Engineer: The target is the bacterial tellurite resistance protein TerB: MESQQGSMTPEEIDVFARGLHHLASVDGIDPREAELIADFLREAGASITMDDLKGTSFSKFEAVQVLDKTYLRRIFLKTAIALVHRDGRTSVAERLALAELADVFGLSNVEFVELENEALSAGLA

The starting antibody Fv is: VH: QVQLVQSGAEVKKPGASVKVSCKAFGYTFTVSFMHWVRQAPGQGLEWVGWILFVADFPNYAQKFQGRVTMTRDTSISTAYMELSRLRSDDTAVYYCARKEFRPSGEYIWGQGTMVTVSS VL: DIQMTQSPSSVSASVGDRVTIACRASESIYNYLNWYQQRPGKAPQLLIYAASKLQSGVPSRFSGSGSGTDFTLTINSLQPEDFATYYCQQGRPFPYTFGGGTKLEIK

Predicted structure:
């Protein structure tokens, strides 16, 4: 029986937040991008503030252990891909960081491309 | 700007289910939450839940856990809220509201869908 | 669940008046507080998010303040279109909850 999608635990939300911030910061943080990430996390119900994100570290191996179900890893990757691509561009460094994380999460290159296509499809665009 | 158009009013009997749709028109961005909020006649607002559009990932108020299902179809920019085992105190106007996380993103509300539950 | 207590439940005022509406959370919600305006027969509209930030297109006569548990919406120099019901809403933790509303009526 497949598990039902539901709320993330506080620990999962924390790893999610630090991971999104890390991926968006790979080639230096854009203040607008940082603010959008903070606004997204606030709307999602995370208790993370802008100050909490400063100086935080992100471990992809911690992420694997905390996001221990395939659907959580897919949710993370789809959200991260879409968020870093929000202005119609994803830098080479950002895409490489995403691909590395997808590999650590156990996704094949084909599965990563499928997630990327799903994440970047807009409604009417 | 984005406009949200909801499905029409529904009249249901206790024990039935209702599925309300909310279609976004205009340029949309998948990193968005679609919230569902209801308002009983003459009463205040009550949050039902949200769905993260890009990830098909819902989060429900505990009061509705087990009775509500939120889904979406990105190909037609539409979100759905289904409420089951209806009872008379579920009578309300159900609103969708969308927040997109891009530089020009705004909170946009649908027009509301009246759901009436009566015997 | 976080209880949001709004006061007053209603207020009568004249065009040009200054009105203050209070909202209290049962525990700290930091600055995760939104204010909405709902005109009769219309959907709610966001006025203020993050306790004090004005939504795009909202007139500067609206302001929000507070953090933690106590929050205030202030409307300076009331206009005819401001007669509506106002709701606060907390966004942390889940579930999101609303105050009971404050109905602003013309005197």
């Amino acid at each position: 029986m497949e598990s039902q999608q539901g709320s993330m635990t506080p620990e999962e939300i924390d790893v999610f937040a630090r991971g999104l911030h890390h991926l968006a910061s790979v080639d230096g943080i854009d203040p607008r991008e940082a603010e959008l990430i903070a606004d997204f996390l606030r709307e999602a119900g995370a208790s993370i503030t802008m100050d909490d994100l400063k100086g935080t570290s992100f471990s992809k191996f911690e992420a694997v252990q905390v996001l221990d179900k395939t659907y959580l890893r897919r949710i993370f990757l789809k959200t991260a891909i879409a968020l870093v691509h929000r202005d119609g561009r994803t830098s080479v460094a950002e895409r490489l960081a995403l691909a590395e994380l997808a590999d650590v999460f156990g996704l094949s290159n084909v599965e990563f491309v499928e997630l990327e296509n799903e994440a970047l499809s807009a409604g009417l665009a | 700007q984005v406009q949200l158009v909801q499905s029409g009013a529904e009249v249901k009997k206790p024990g039935a289910s209702v599925k309300v749709s909310c279609k976004a028109f205009g340029y949309t961005f998948t990193v968005s939450f679609m919230h569902w909020v209801r308002q009983a006649p003459g009463q205040g607002l009550e949050w039902v839940g949200w769905i993260l559009f890009v990830a098909d990932f819902p989060n429900y108020a505990q009061k509705f856990q087990g009775r509500v299902t939120m889904t979406r179809d990105t190909s037609i920019s539409t979100a759905y809220m289904e409420l089951s085992r209806l009872r008379s105190d579920d009578t309300a106007v159900y609103y969708c509201a969308r927040k997109e996380f891009r530089p020009s993103g705004e909170y946009i509300w649908g027009q509301g869908t009246m759901v009436t539950v009566s015997s | 669940d976080i209880q949001m207590t709004q006061s007053p439940s209603s207020v009568s005022a004249s065009v040009g008046d200054r009105v203050t509406i209070a909202c209290r959370a049962s525990e700290s919600i930091y600055n995760y507080l939104n204010w909405y305006q709902q005109r009769p027969g219309k959907a709610p509209q966001l006025l203020i998010y993050a306790a004090s930030k004005l939504q795009s297109g909202v007139p500067s006569r609206f302001s929000g303040s507070g953090s933690g548990t106590d929050f205030t919406l202030t409307i300076n120099s009331l206009q005819p279109e401001d007669f509506a019901t106002y709701y606060c809403q907390q966004g942390r933790p889940f579930p999101y909850t609303f105050g009971g509303g404050t109905k602003l009526e013309i005197k």

Numbering runs sequentially along each chain. How does the antibody sit?

Analyst: Every structure here is modelled, and every binding effect is a prediction, not a measurement. Heavy-chain Val31, Phe33, Leu52 and Phe101 gather around target Phe40, while heavy-chain His35 and Tyr107 and light-chain Tyr96 hydrogen-bond to target Glu43.

Engineer: If light-chain P93R were built, would it beat the starting design?

Analyst: Probably not; it is predicted to fall short, so the start remains the working design. Neither residue steadily touches the target. Heavy-chain Thr28 and Thr30 lose hydrogen bonds to the target backbone, suggesting an indirect effect.

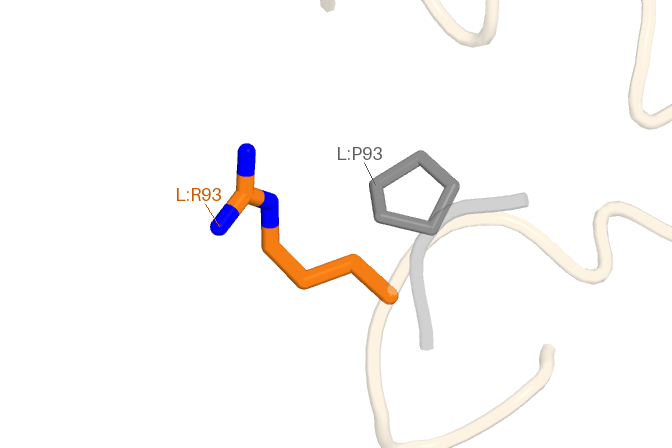
Light-chain P93R, old side chain gray and new orange, with no target residue (otherwise blue) near enough to draw. Dashes in these pictures mark polar contacts in a single prediction; the description keeps to bonds found in a majority of the models.

Engineer: Is heavy-chain V31K+F101W predicted to be the better binder?

Analyst: Yes, and it becomes the working design. In CDR-H1, Val31 lay against target Phe40, Ala82 and Leu83; lysine keeps Ala82 and hydrogen-bonds to the backbone of Ala82 and His85. In CDR-H3, Phe101 touched target Asp39, Phe40 and Glu43. Tryptophan gives up Glu43, adds Leu36, Thr79, Ala82 and Leu83, and hydrogen-bonds to the Leu36 backbone as the pose shifts. Both new side chains offer donors the old ones lacked, which may help, but neither can be credited alone.

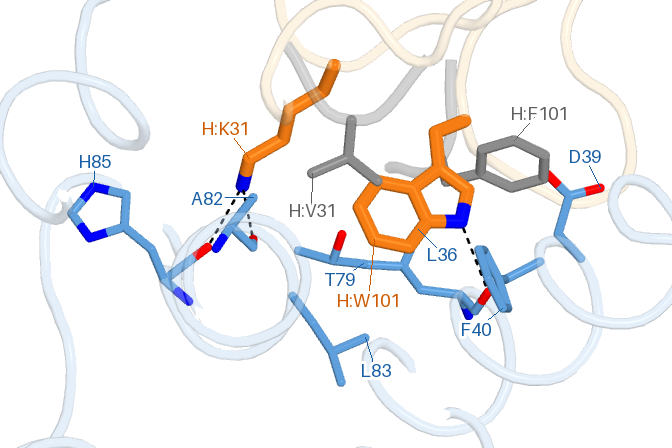
Heavy-chain V31K+F101W with target Leu36, Phe40, Ala82 and His85.

Engineer: I only have budget for candidates that improve binding. Does heavy-chain T30L qualify?

Analyst: It qualifies; predicted binding goes up, and it is carried forward. This CDR-H1 threonine bonded to the backbone of target Ser121 and rested on Ala122, whereas leucine only grazes Leu120. The contacts don't explain the gain.

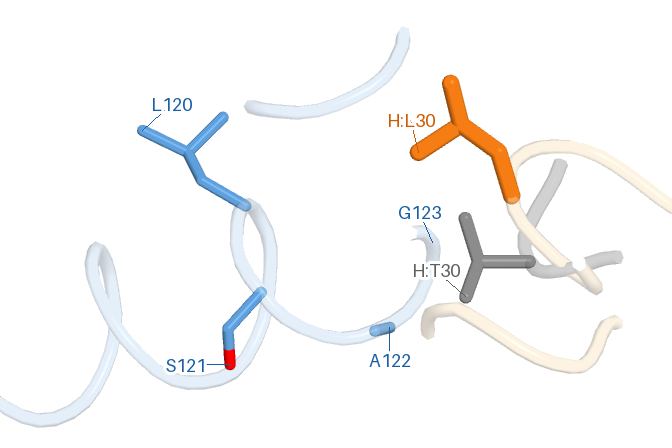
Heavy-chain T30L with target Leu120, Ser121 and Ala122.

Engineer: Assess whether heavy-chain P58A damages binding.

Analyst: It does; predicted binding suffers badly, so proline stays. In CDR-H2 it merely brushes target Gln5, Gly6, Ser7 and Ile75. Alanine gains a backbone hydrogen bond to target Gln4, but heavy-chain Ala55 and Phe57 lose target Thr79 and Phe16, respectively. Proline's rigidity may hold the loop in shape.

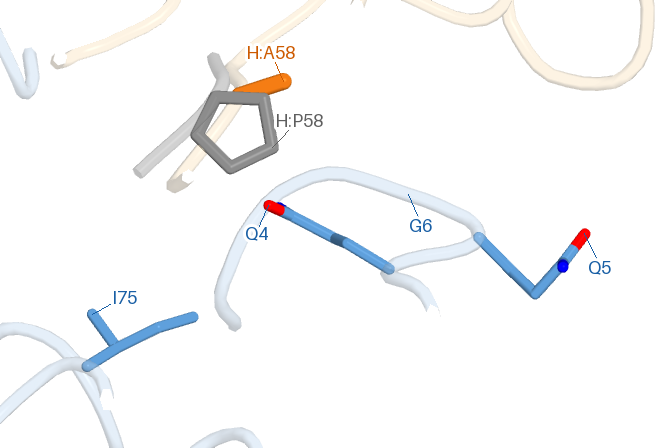
Heavy-chain P58A with target Gln4, Gln5, Gly6 and Ile75.

Engineer: Judge heavy-chain F33Y+F57W: does binding drop?

Analyst: Yes, predicted binding drops steeply, and neither is kept. Position 33 meets target Glu43 with either ring. Phe57, in CDR-H2, nestles among hydrophobic target Met8, Phe16, Phe40 and Ile75, and tryptophan loses Phe16. The larger ring may fit poorly, though the tyrosine could also contribute.

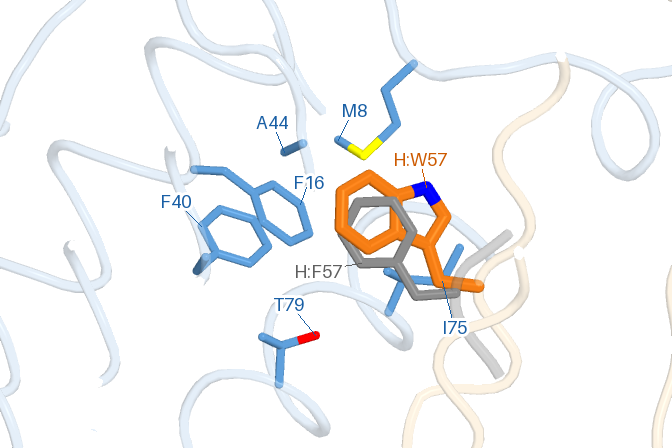
Heavy-chain F57W with target Met8, Phe16, Phe40 and Ile75.

Engineer: Would heavy-chain N59W + light-chain Y32E, if built, beat the working design?

Analyst: Probably not; it is predicted to fall short and is set aside. Asn59 hydrogen-bonds to target Ser7 and the Glu43 backbone; tryptophan instead lies against Ser7, Met8, Ile13 and Ala44. Light-chain Glu32 keeps tyrosine's contact with target Arg42 and adds a salt bridge. The lost hydrogen bonds may outweigh those gains.

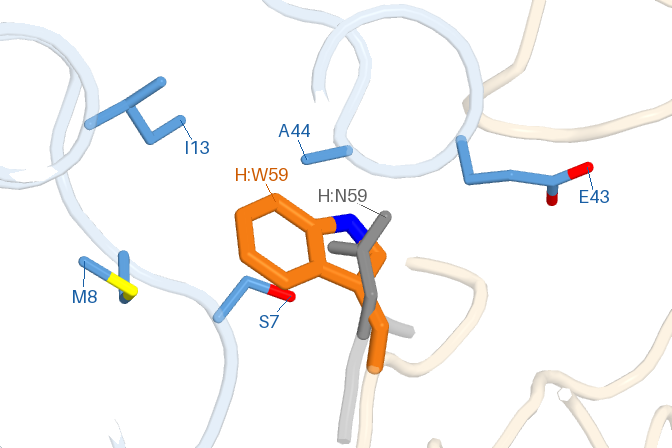
Heavy-chain N59W with target Ser7, Met8, Ile13 and Glu43.

Engineer: Is heavy-chain F57L + light-chain P93E predicted to bind better?

Analyst: No, predicted worse, so both are dropped. Leucine retains target Met8, Phe40 and Ile75 but loses Phe16, perhaps underfilling the patch. Light-chain position 93 skims target Gly45 either way, and its share is unclear.

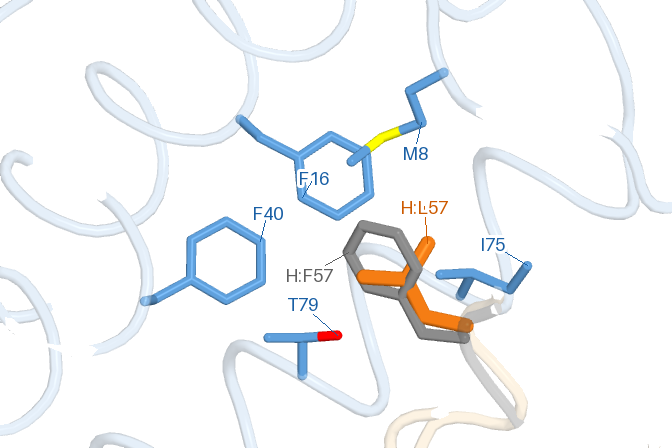
Heavy-chain F57L with target Met8, Phe16, Phe40 and Ile75.

Engineer: Does heavy-chain F33Y+P58A earn a place in my budget?

Analyst: It doesn't; predicted binding goes down. Tyrosine touches target Glu43 as phenylalanine did, with no new bond from its hydroxyl. Alanine again trades proline's glancing contacts for a backbone bond to target Gln4, and heavy-chain Tyr60 bonds there too. That apparently fails to compensate.

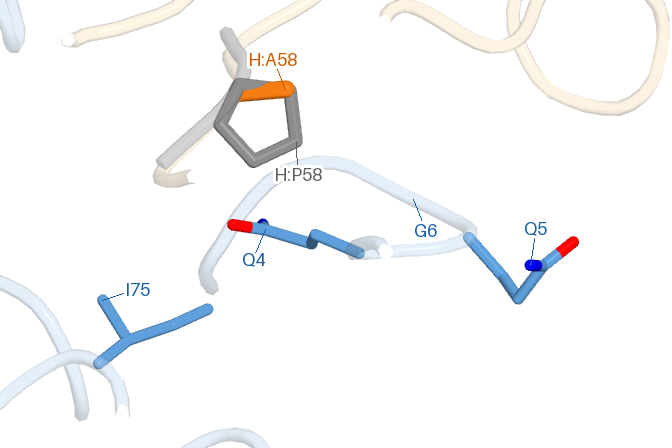
Heavy-chain P58A with target Gln4, Gln5, Gly6 and Ile75.

Engineer: Assess whether heavy-chain V54Y harms binding.

Analyst: It does; modelled binding suffers greatly, and valine stays. This CDR-H2 valine sits against target Ala82 and Ala119. Tyrosine instead reaches Lys78 and Leu124 and hydrogen-bonds to Thr79. The pose shifts, and heavy-chain Lys31 loses its bond to target His85, suggesting the ring is too bulky here.

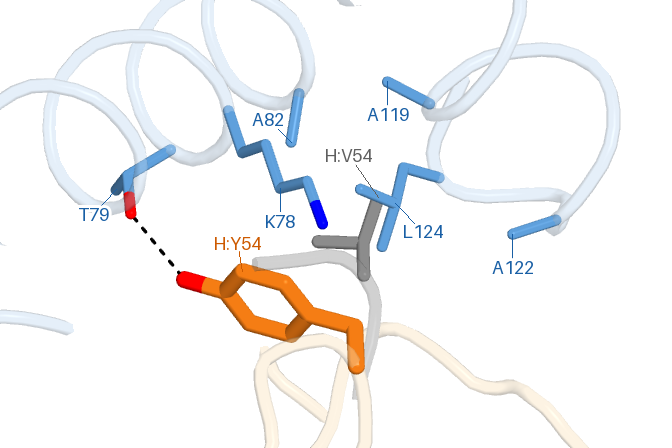
Heavy-chain V54Y with target Lys78, Thr79, Ala82 and Ala119.

Engineer: Judge heavy-chain W50N: does binding drop?

Analyst: Yes, predicted binding drops sharply, so tryptophan remains. Asparagine preserves this CDR-H2 position's hydrogen bond to the target Glu43 backbone but loses the packing against Glu43 and Ala44, and the pose moves. The broad ring probably helps seat the antibody.

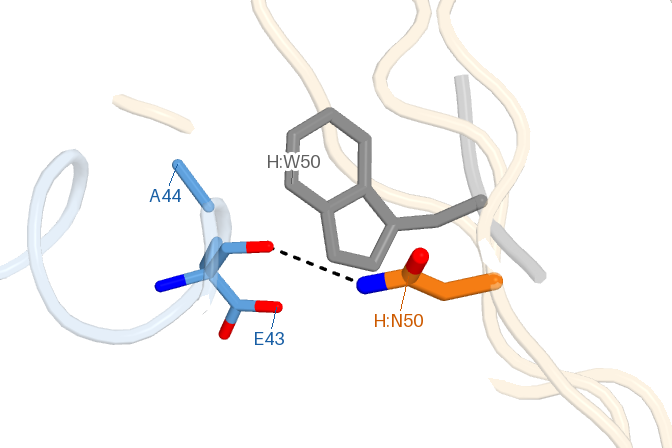
Heavy-chain W50N with target Glu43 and Ala44.

Engineer: Assuming heavy-chain F57W + light-chain K53T were built, would it beat the working design?

Analyst: Probably not; it is predicted to bind less well and isn't adopted. Light-chain position 53 has no stable target contact either way. Tryptophan keeps phenylalanine's partners here, including target Phe16, so preserving that contact isn't enough. Heavy-chain Ala55 moves from target Thr79 to Ile75, possibly through crowding.

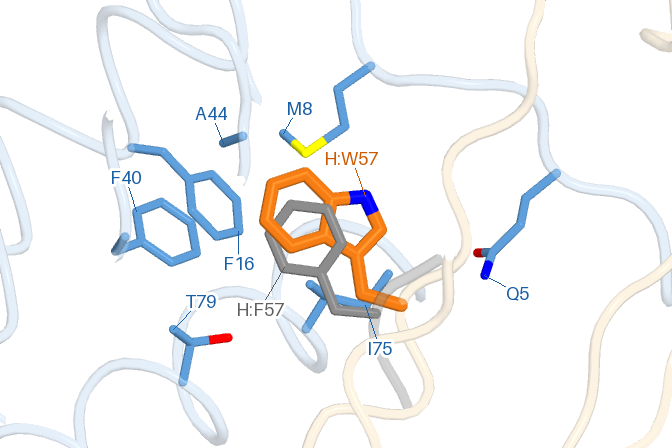
Heavy-chain F57W with target Phe16, Ile75 and Thr79.

Engineer: Is heavy-chain F57W+P58A predicted to be the better binder?

Analyst: No, predicted worse, so the working design stands. Tryptophan keeps the same hydrophobic partners, and alanine again bonds to target Gln4. However, heavy-chain Ala55 loses target Thr79, and heavy-chain Lys99 loses its salt bridge to target Glu43. Altering CDR-H2 may disturb the wider interface.

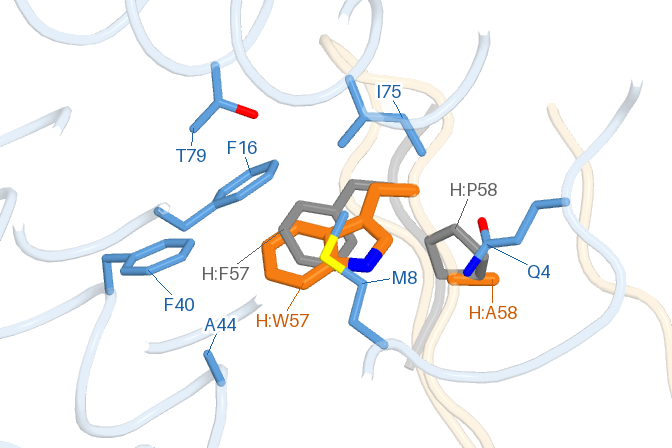
Heavy-chain F57W+P58A with target Gln4, Met8, Phe16 and Thr79.

Engineer: On my budget, does heavy-chain L52N+P103S qualify?

Analyst: It doesn't; predicted binding goes far down. Leu52, in CDR-H2, lightly touches target Thr79, and Pro103, in CDR-H3, rests against target Glu35 and Asp39. The candidate cannot be placed reliably, so its contacts are unknown. Added polarity or a looser loop could be responsible.

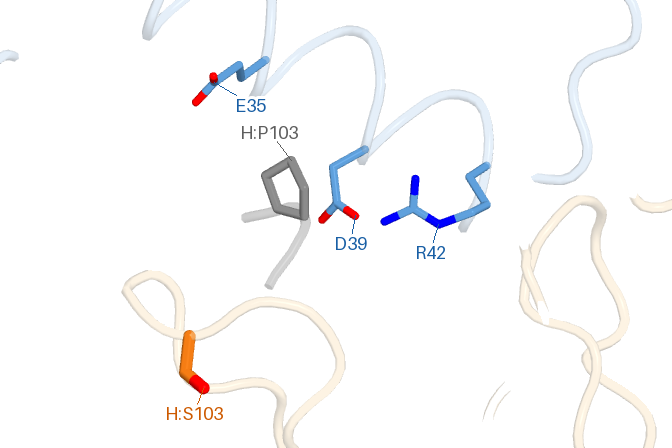
Heavy-chain P103S, laid onto the earlier design's pose, with target Glu35, Asp39 and Arg42.

Engineer: Assess whether heavy-chain W101F+P103D damages binding.

Analyst: It does; predicted binding suffers severely, and neither is kept. Its placement is too uncertain to read contacts from. Phenylalanine lacks tryptophan's donor for the target Leu36 backbone, and aspartate would put negative charge where proline meets target Glu35 and Asp39. Either could hurt.

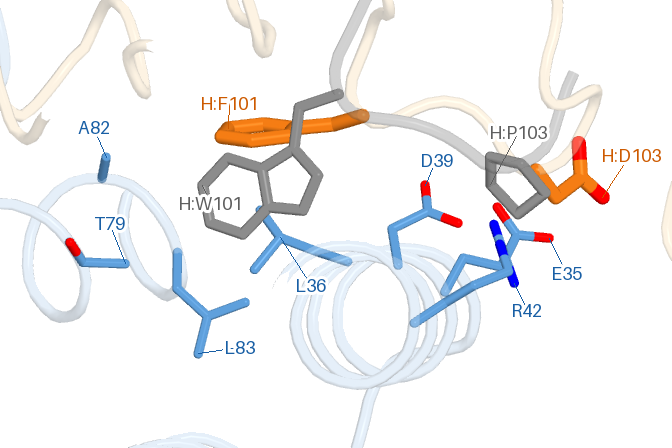
Heavy-chain W101F+P103D with target Glu35, Leu36, Asp39 and Leu83.

Engineer: Which design comes out best overall?

Analyst: Heavy-chain T30L+V31K+F101W, predicted to bind far better than the start, with moderate confidence in its modelled interface: VH: QVQLVQSGAEVKKPGASVKVSCKAFGYTFLKSFMHWVRQAPGQGLEWVGWILFVADFPNYAQKFQGRVTMTRDTSISTAYMELSRLRSDDTAVYYCARKEWRPSGEYIWGQGTMVTVSS VL: DIQMTQSPSSVSASVGDRVTIACRASESIYNYLNWYQQRPGKAPQLLIYAASKLQSGVPSRFSGSGSGTDFTLTINSLQPEDFATYYCQQGRPFPYTFGGGTKLEIK

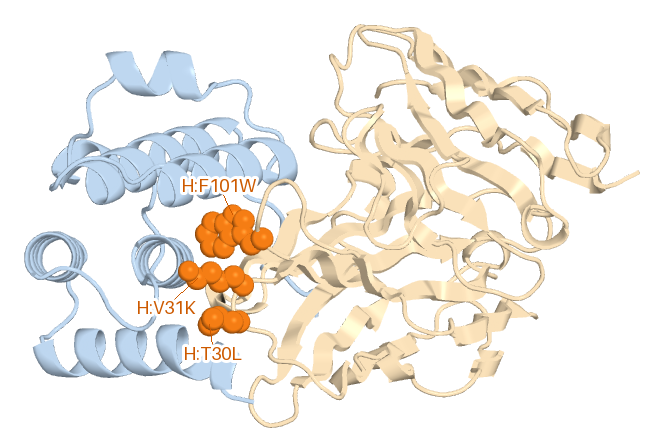
The final complex, target pale blue and binder pale orange, with side chains that differ from the start as orange spheres.

Engineer: What does this target want from a binder?

Analyst: The predictions favor heavy-chain Trp101 spanning target Leu36, Phe40 and Leu83, paired with heavy-chain Lys31 bonding to the backbone at target Ala82 and His85. They also favor leucine at heavy-chain 30, for unclear reasons. Target Glu43 is a hub, held by heavy-chain Phe33, His35, Trp50, Asn59 and Lys99 and light-chain Tyr96 through aromatic packing, hydrogen bonds and complementary charge.

On the heavy chain, they favor keeping a broad ring at 50, a compact side chain at 54, phenylalanine at 57 and proline at 58. Less certainly, since these substitutions came in pairs, they argue against resizing 57, tyrosine at 33, bulk at 59, and polar replacements at 52 or 103.